# Mutations in a minibinder against a type I restriction enzyme domain

The target is the type I restriction enzyme R protein N-terminal domain-containing protein from Eggerthia catenaformis, and the sequence used may represent just one domain.

Target sequence: MINEKKDLEDIIGLSLDKLYEKDIYLIKAGENIKKPINADVLHNSERSIVHMFAYYFEELYKEKYKDHNLNIDVEYNRNLYDIKRLGEDCIIPDFIFHERGKNKNNILVIEFKTWWNSEQAEDKEKIKKLCEEKEYQYQYGASIIFGKSREEVDIKWYPFDE

Starting 66-residue minibinder: MTNEERQALVERIAERLKERFGKDLDFDLLKAAANMAYVDLLGESEEKIFEKALKYAAAIVESLNQ

A model of the two together, with the target as the first chain:
């Protein structure tokens, strides 16, 4: 069963390794789309990166563990599998690792940003709520900023420093 | 779809985009436009994804020219 912080750190790290190795073109595109002339392009560039991270995370989870009762959901897939409410204001996390249909196995929540759009205050508050409120109680929460290189990726774990 | 199938789809779409945008965008940017369209339209036909990828490629060109 994957539910230890070290195991999550390992899979996150390996997922980032794969993302930067196999889909570096997505990162390079972000460097070239610096000016937010088209909000859809910026948003979908970020969504594309998050999607591939989630793909590699799920791939590694399924490879390393026999029991596959946990699911990965991203903002894009919320409406397909999950009617779990995430608060009154429809809090939609970027990435969750959980057991669908149950609130007892909320393992990991991640909010992502990119180096070109790195404001984290809202993300940290969202993660805090998802980890602390009885309705959610995610065991682990992380705020990740994708960097221009694998080595520049910033990972901060809840609880966050002031 | 497997990651190999996705990569092949993205490359096929990027090759098609190259005809129109190859002078403006390098191949990595064409692949990025293709992958953004793929993620935006998961489960849709390759032709619909290509049509959306044209819009992303054009928007990237505009972004670079300003």
């Amino acid at each position: 069963m994957i539910n230890e912080k070290k195991d999550l750190e390992d899979i996150i790290g390996l997922s980032l390794d794969k993302l930067y190795e196999k889909d570096i073109y997505l990162i390079k595109a972000g460097e070239n789309i610096k000016k937010p002339i088209n909000a859809d392009v910026l948003h979908n560039s970020e969504r594309s990166i998050v999607h591939m991270f989630a793909y590699y995370f799920e791939e590694l989870y399924k490879e390393k563990y026999k029991d596959h009762n946990l699911n990965i959901d991203v903002e894009y897939n919320r409406n397909l599998y999950d009617i779990k409410r995430l608060g009154e204001d429809c809090i939609i996390p970027d990435f969750i690792f959980h057991e669908r249909g149950k609130n007892k196995n909320n393992i990991l929540v991640i909010e992502f940003k990119t180096w070109w759009n790195s404001e984290q205050a809202e993300d940290k508050e969202k993660i805090k709520k998802l980890c602390e409120e009885k309705e959610y109680q995610y065991q682990y929460g992380a705020s990740i900023i994708f960097g221009k290189s694998r080595e520049e990726v910033d990972i901060k774990w809840y609880p966050f420093d002031e | 779809m497997t990651n190999e199938e996705r990569q092949a789809l993205v490359e096929r779409i990027a090759e098609r985009l190259k005809e129109r945008f190859g002078k403006d965008l390098d191949f990595d940017l064409l692949k990025a436009a293709a992958n953004m369209a793929y993620v935006d339209l998961l489960g849709e036909s390759e032709e619909k994804i290509f049509e959306k990828a044209l819009k992303y490629a054009a928007a990237i060109v505009e972004s670079l020219n300003q």

The site is largely helical, running from target Lys22 to Asn32 and from Asp40 to Tyr56, with a loop between. All structures and binding effects described here are computed predictions, not measurements. Each candidate is made from and compared with the reference, the best design so far.

## N35H

In the binder's second helix, Asn35 packs against target Tyr25 and Leu26 and hydrogen-bonds to Ser48. With histidine here, predicted affinity is higher, and the candidate becomes the reference. His35 keeps the hydrogen bond and the Leu26 contact, and trades Tyr25 for packing on Ser48 and Met52. The ring probably fills the space better while remaining polar, outweighing bonds lost at binder Asn3 and Asp28.

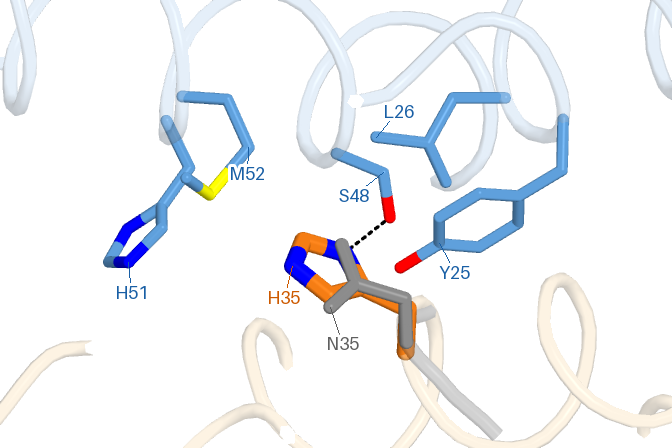
N35H beside target Leu26, Ser48 and Met52, with the old side chain gray, the new one orange and target residues blue. Here and below, any dashes link polar atoms that lie close in one sampled model; the discussion ignores those that don't recur across predictions.

## D28W

Binder Asp28, in the same helix, rests on target Tyr25. Substituting tryptophan gives lower predicted affinity. The indole touches target Lys28 and Ala29 as well as Tyr25, so the added contacts leave the decline unexplained.

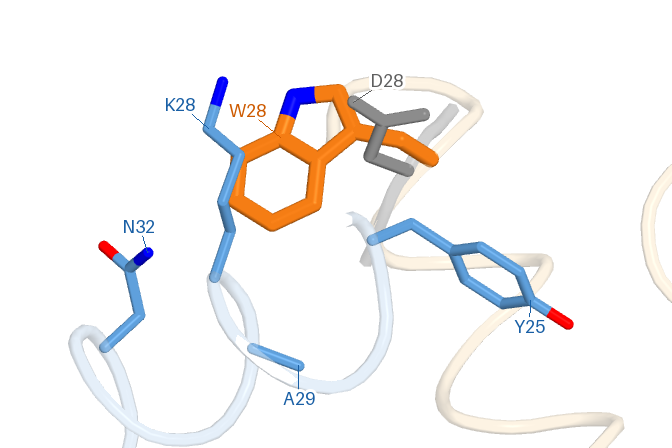
D28W with target Tyr25, Lys28 and Ala29.

## V39N

Further along the second helix, binder Val39 packs against target Arg47, His51 and Tyr76. Predicted affinity is lower with asparagine. Asn39 hydrogen-bonds to His51 but leaves the other two, and binder His35 loses its hold on Ser48. Nonpolar packing appears to serve this position better than a hydrogen bond.

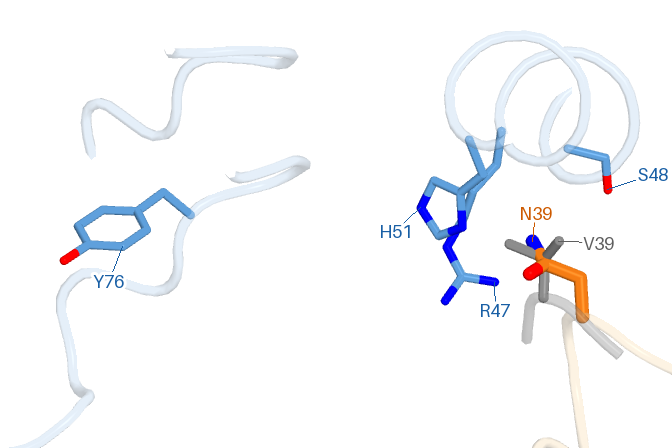
V39N with target Arg47, His51 and Tyr76.

## M36R

Met36, in the binder's second helix, lies against target Val41, Asn44 and Ser45, with a backbone hydrogen bond to Ser48. The arginine candidate has much lower predicted affinity. Arg36 hydrogen-bonds to Ser45 and still touches Asn44, but the Val41 and Ser48 contacts disappear. A charge is probably costly in this partly nonpolar space.

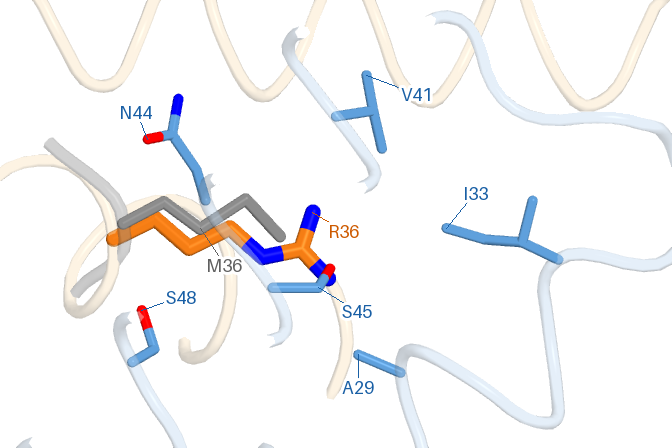
M36R with target Val41, Asn44, Ser45 and Ser48.

## Y38D, D40E and Y56R

In the binder's second helix, Tyr38 packs on target His51, while Asp40 grazes target Asn44 and Arg47. Binder Tyr56, in the third helix, contacts target Val41 and hydrogen-bonds to Asn44. Together, the mutations leave predicted affinity far lower. Asp38 has no lasting contact, Glu40 hydrogen-bonds to Asn44, and Arg56 forms a salt bridge with target Asp40. The new polar links may not repay the loss of two aromatic rings, though no single mutation can be blamed.

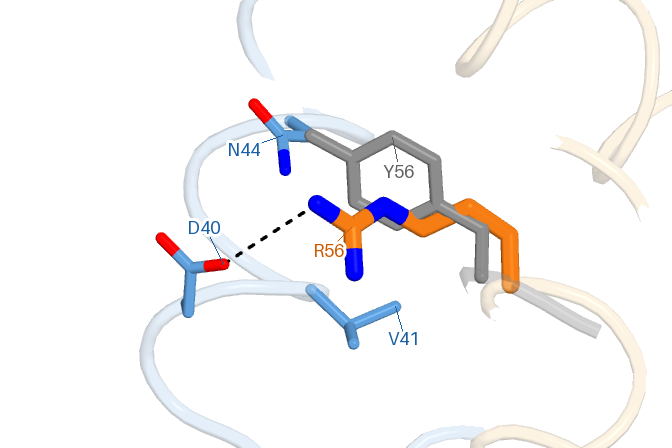
Y56R with target Asp40, Val41 and Asn44.

## H35S

Binder His35 contacts target Leu26 and Met52 and hydrogen-bonds to Ser48. Predicted affinity is much lower with serine, which only brushes target Tyr25, Leu26 and Ser48. It seems too short to supply either the packing or the hydrogen bond.

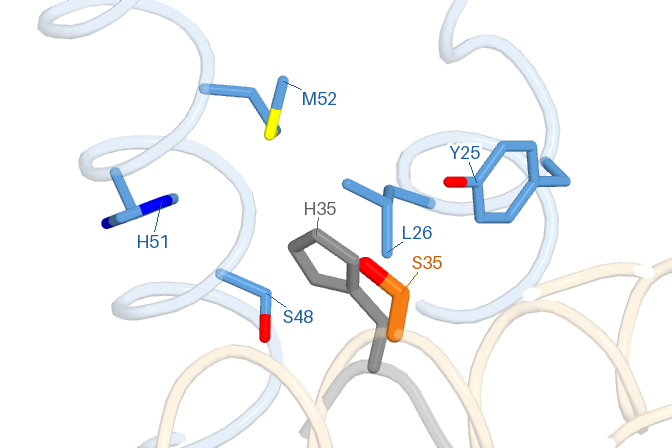
H35S with target Tyr25, Leu26, Ser48 and Met52.

## L29T, H35V and V39Q

Three second-helix residues change: Leu29, which packs on target Ala29 and Asn32; His35, on target Leu26, Ser48 and Met52; and Val39, on target Arg47, His51 and Tyr76. Predicted affinity is far lower. The model cannot place this binder reliably, so there are no new contacts to interpret.

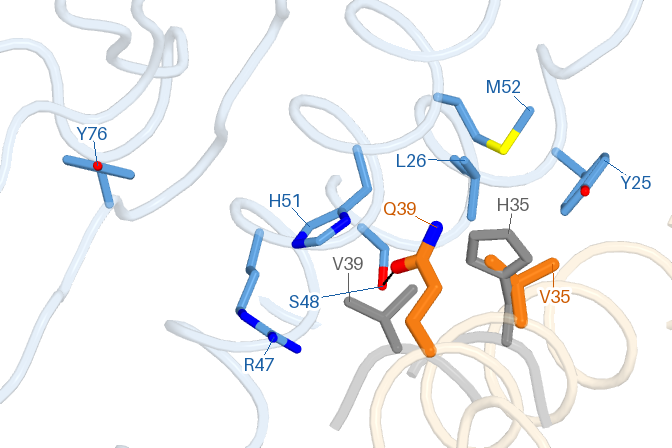
H35V and V39Q with target Leu26, Arg47, Ser48, His51 and Met52.

## L29E

Binder Leu29 covers target Ala29 and Asn32. Glutamate in its place gives lower predicted affinity. Glu29 packs on and hydrogen-bonds to Asn32 but leaves Ala29, whose methyl group likely prefers a nonpolar neighbor.

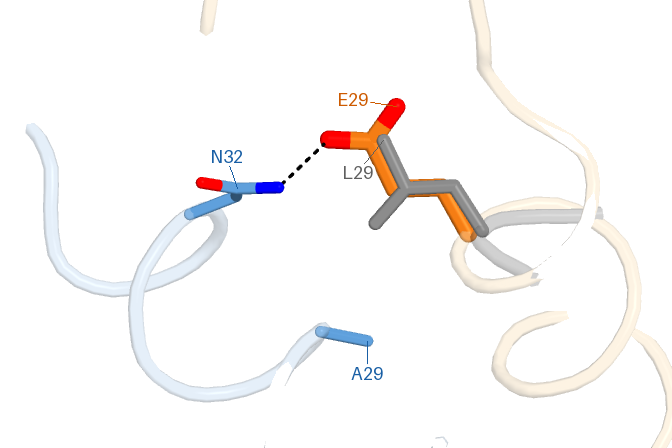
L29E with target Ala29 and Asn32.

## H35M, V39E and S63K

Binder His35 and Val39 sit against the target helix bearing Ser48 and His51, while third-helix Ser63 hydrogen-bonds to the backbone of target Lys34. This combination has much lower predicted affinity. No dependable binding arrangement emerges, leaving the cause unresolved, although placing a carboxylate at nonpolar position 39 may contribute.

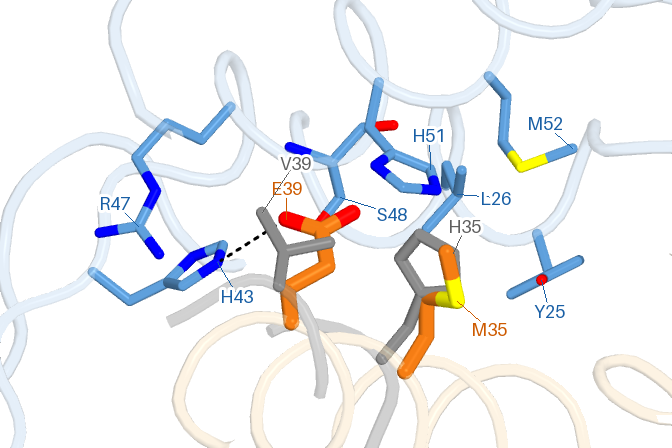
H35M and V39E with target Leu26, Arg47, Ser48, His51 and Met52.

## L29E, S63A and L64H

Binder Leu29 touches target Ala29 and Asn32; in the third helix, Ser63 bonds to the target Lys34 backbone and Leu64 packs on Asn32. Predicted affinity is lower for the triple mutant. Glu29 hydrogen-bonds to Asn32, Ala63 touches target Ile37, and His64 stays on Asn32. Since L29E is unfavorable alone, the other two mutations evidently fail to rescue it, but their individual effects are unknown.

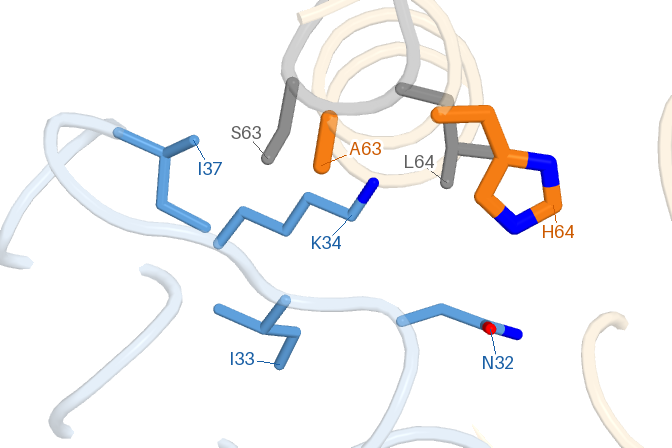
S63A and L64H with target Asn32, Lys34 and Ile37.

## L42W

Leu42, in the loop after the binder's second helix, packs on target His51. With tryptophan, predicted affinity is lower. Trp42 contacts target Asn77 instead, suggesting that the larger ring does not fit beside His51.

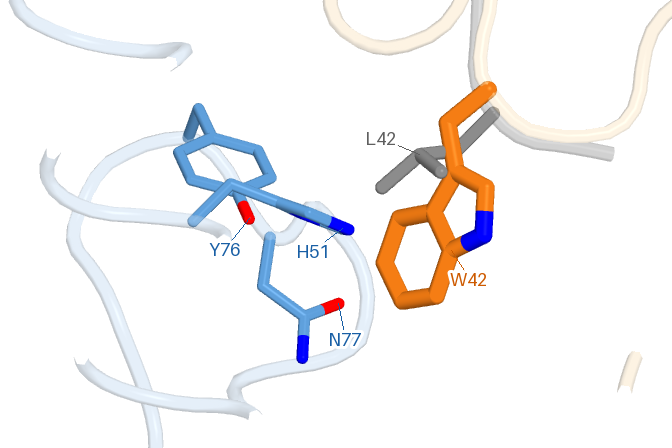
L42W with target His51, Tyr76 and Asn77.

## Y56F

Binder Tyr56 packs on target Val41 and Asn44 and hydrogen-bonds to the latter. Removing its hydroxyl yields higher predicted affinity, and this candidate, retaining His35, becomes the reference. Phe56 packs on target Asp40 and Asn44 without the hydrogen bond. That bond may not have repaid the cost of stripping water from the hydroxyl.

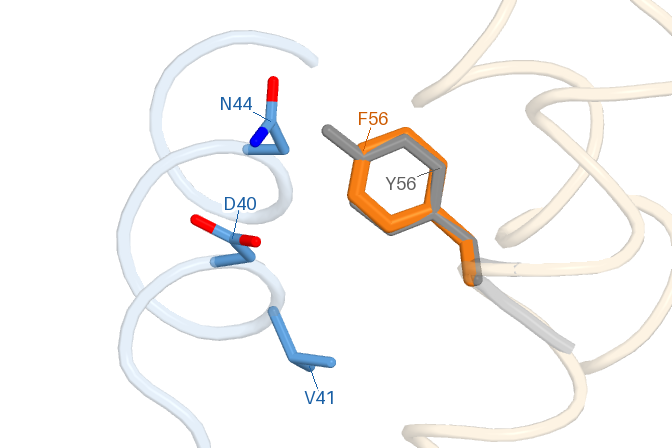
Y56F with target Asp40, Val41 and Asn44.

## Y38N

The ring of binder Tyr38 lies against target His51. Asparagine here makes predicted affinity much lower. Asn38 keeps no consistent contact, and binder Leu42 also loses His51. Both losses accompanied the candidate containing Y38D, suggesting that the ring supports a small packing cluster around His51.

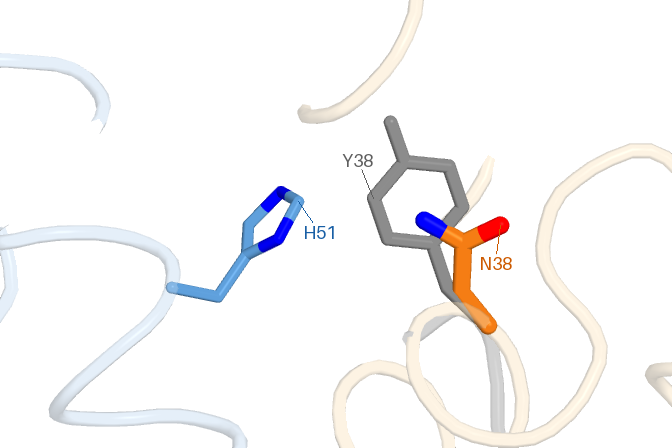
Y38N with target His51.

## Q66M

The binder's C-terminal Gln66 only skims target Lys34 and Pro36. Predicted affinity is essentially unchanged with methionine, and the reference stays. Met66 makes no persistent contact, so this end probably contributes little.

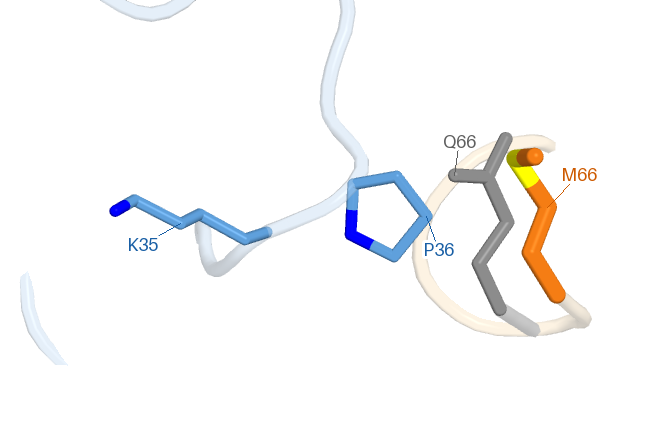
Q66M with target Lys35 and Pro36.

## L29D, H35A and F56Y

Binder Leu29 packs on target Ala29 and Asn32, His35 on target Leu26, Ser48 and Met52, and Phe56 on target Asp40 and Asn44. Changing all three gives far lower predicted affinity. Asp29 hydrogen-bonds to Asn32 but leaves Ala29; Ala35 touches target Tyr25 and Leu26 but loses Ser48 and Met52; Tyr56 regains its Asn44 bond. Each change resembles or reverses an earlier single mutation in the unfavorable direction, so all three may contribute.

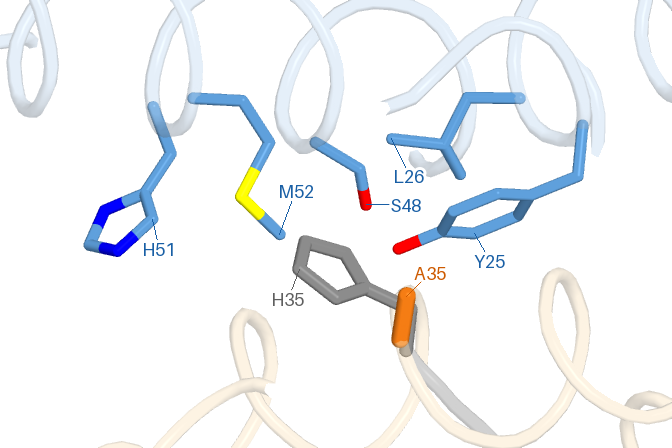
H35A with target Tyr25, Leu26, Ser48 and Met52.

## N3R, R6I and I60F

In the binder's first helix, Asn3 touches target Tyr55, and Arg6 packs on target Met52 and forms a salt bridge with Asp23. Third-helix Ile60 has only glancing contact with target Val41. Predicted affinity is higher with the three mutations, and the candidate becomes the reference.

Arg3 takes over the Asp23 salt bridge, packs on target Lys22, Met52, Tyr55 and Tyr56, and hydrogen-bonds with Lys22 and Tyr55 through backbone atoms, as well as with Tyr56. Ile6 makes little contact, while Phe60 packs on target Ala29. Binder Gln7 and Ser63 gain hydrogen bonds to target Tyr25 and the Asn32 backbone, respectively. The relocated arginine and added ring plausibly both help, but neither is tested alone.

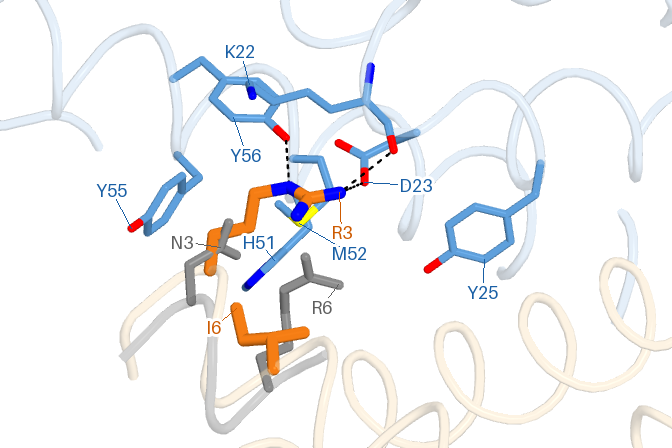
N3R and R6I with target Lys22, Asp23, Met52, Tyr55 and Tyr56.

## The resulting design

The best design carries N3R, R6I, N35H, Y56F and I60F. Its interface is modelled with confidence, and its predicted affinity is much higher than that of the starting design.

Final sequence: MTREEIQALVERIAERLKERFGKDLDFDLLKAAAHMAYVDLLGESEEKIFEKALKFAAAFVESLNQ

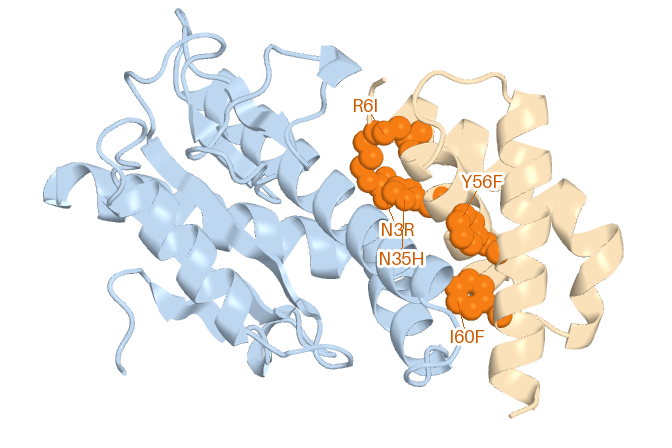
The final complex, with the target pale blue, the binder pale orange and side chains that differ from the start as orange spheres.

## What the predictions favor

The binder's second helix carries the core of the interface. The predictions favor histidine at position 35, packing on target Leu26 and Met52 while hydrogen-bonding to Ser48. Around it they favor nonpolar side chains: Leu29 against target Ala29, Met36 against target Val41 and Ser45, and a cluster of Tyr38, Val39 and Leu42 around target His51.

In the flanking helices, phenylalanine is preferred to tyrosine at binder position 56. Arg3 near target Asp23 and Phe60 near target Ala29 are favored as a set with Ile6.

The predictions argue against shrinking binder positions 35 or 38, placing charges at 29 or 36, making 39 polar, or putting tryptophan at 28 or 42. At this site, a new hydrogen bond or salt bridge generally does not appear to compensate for lost packing.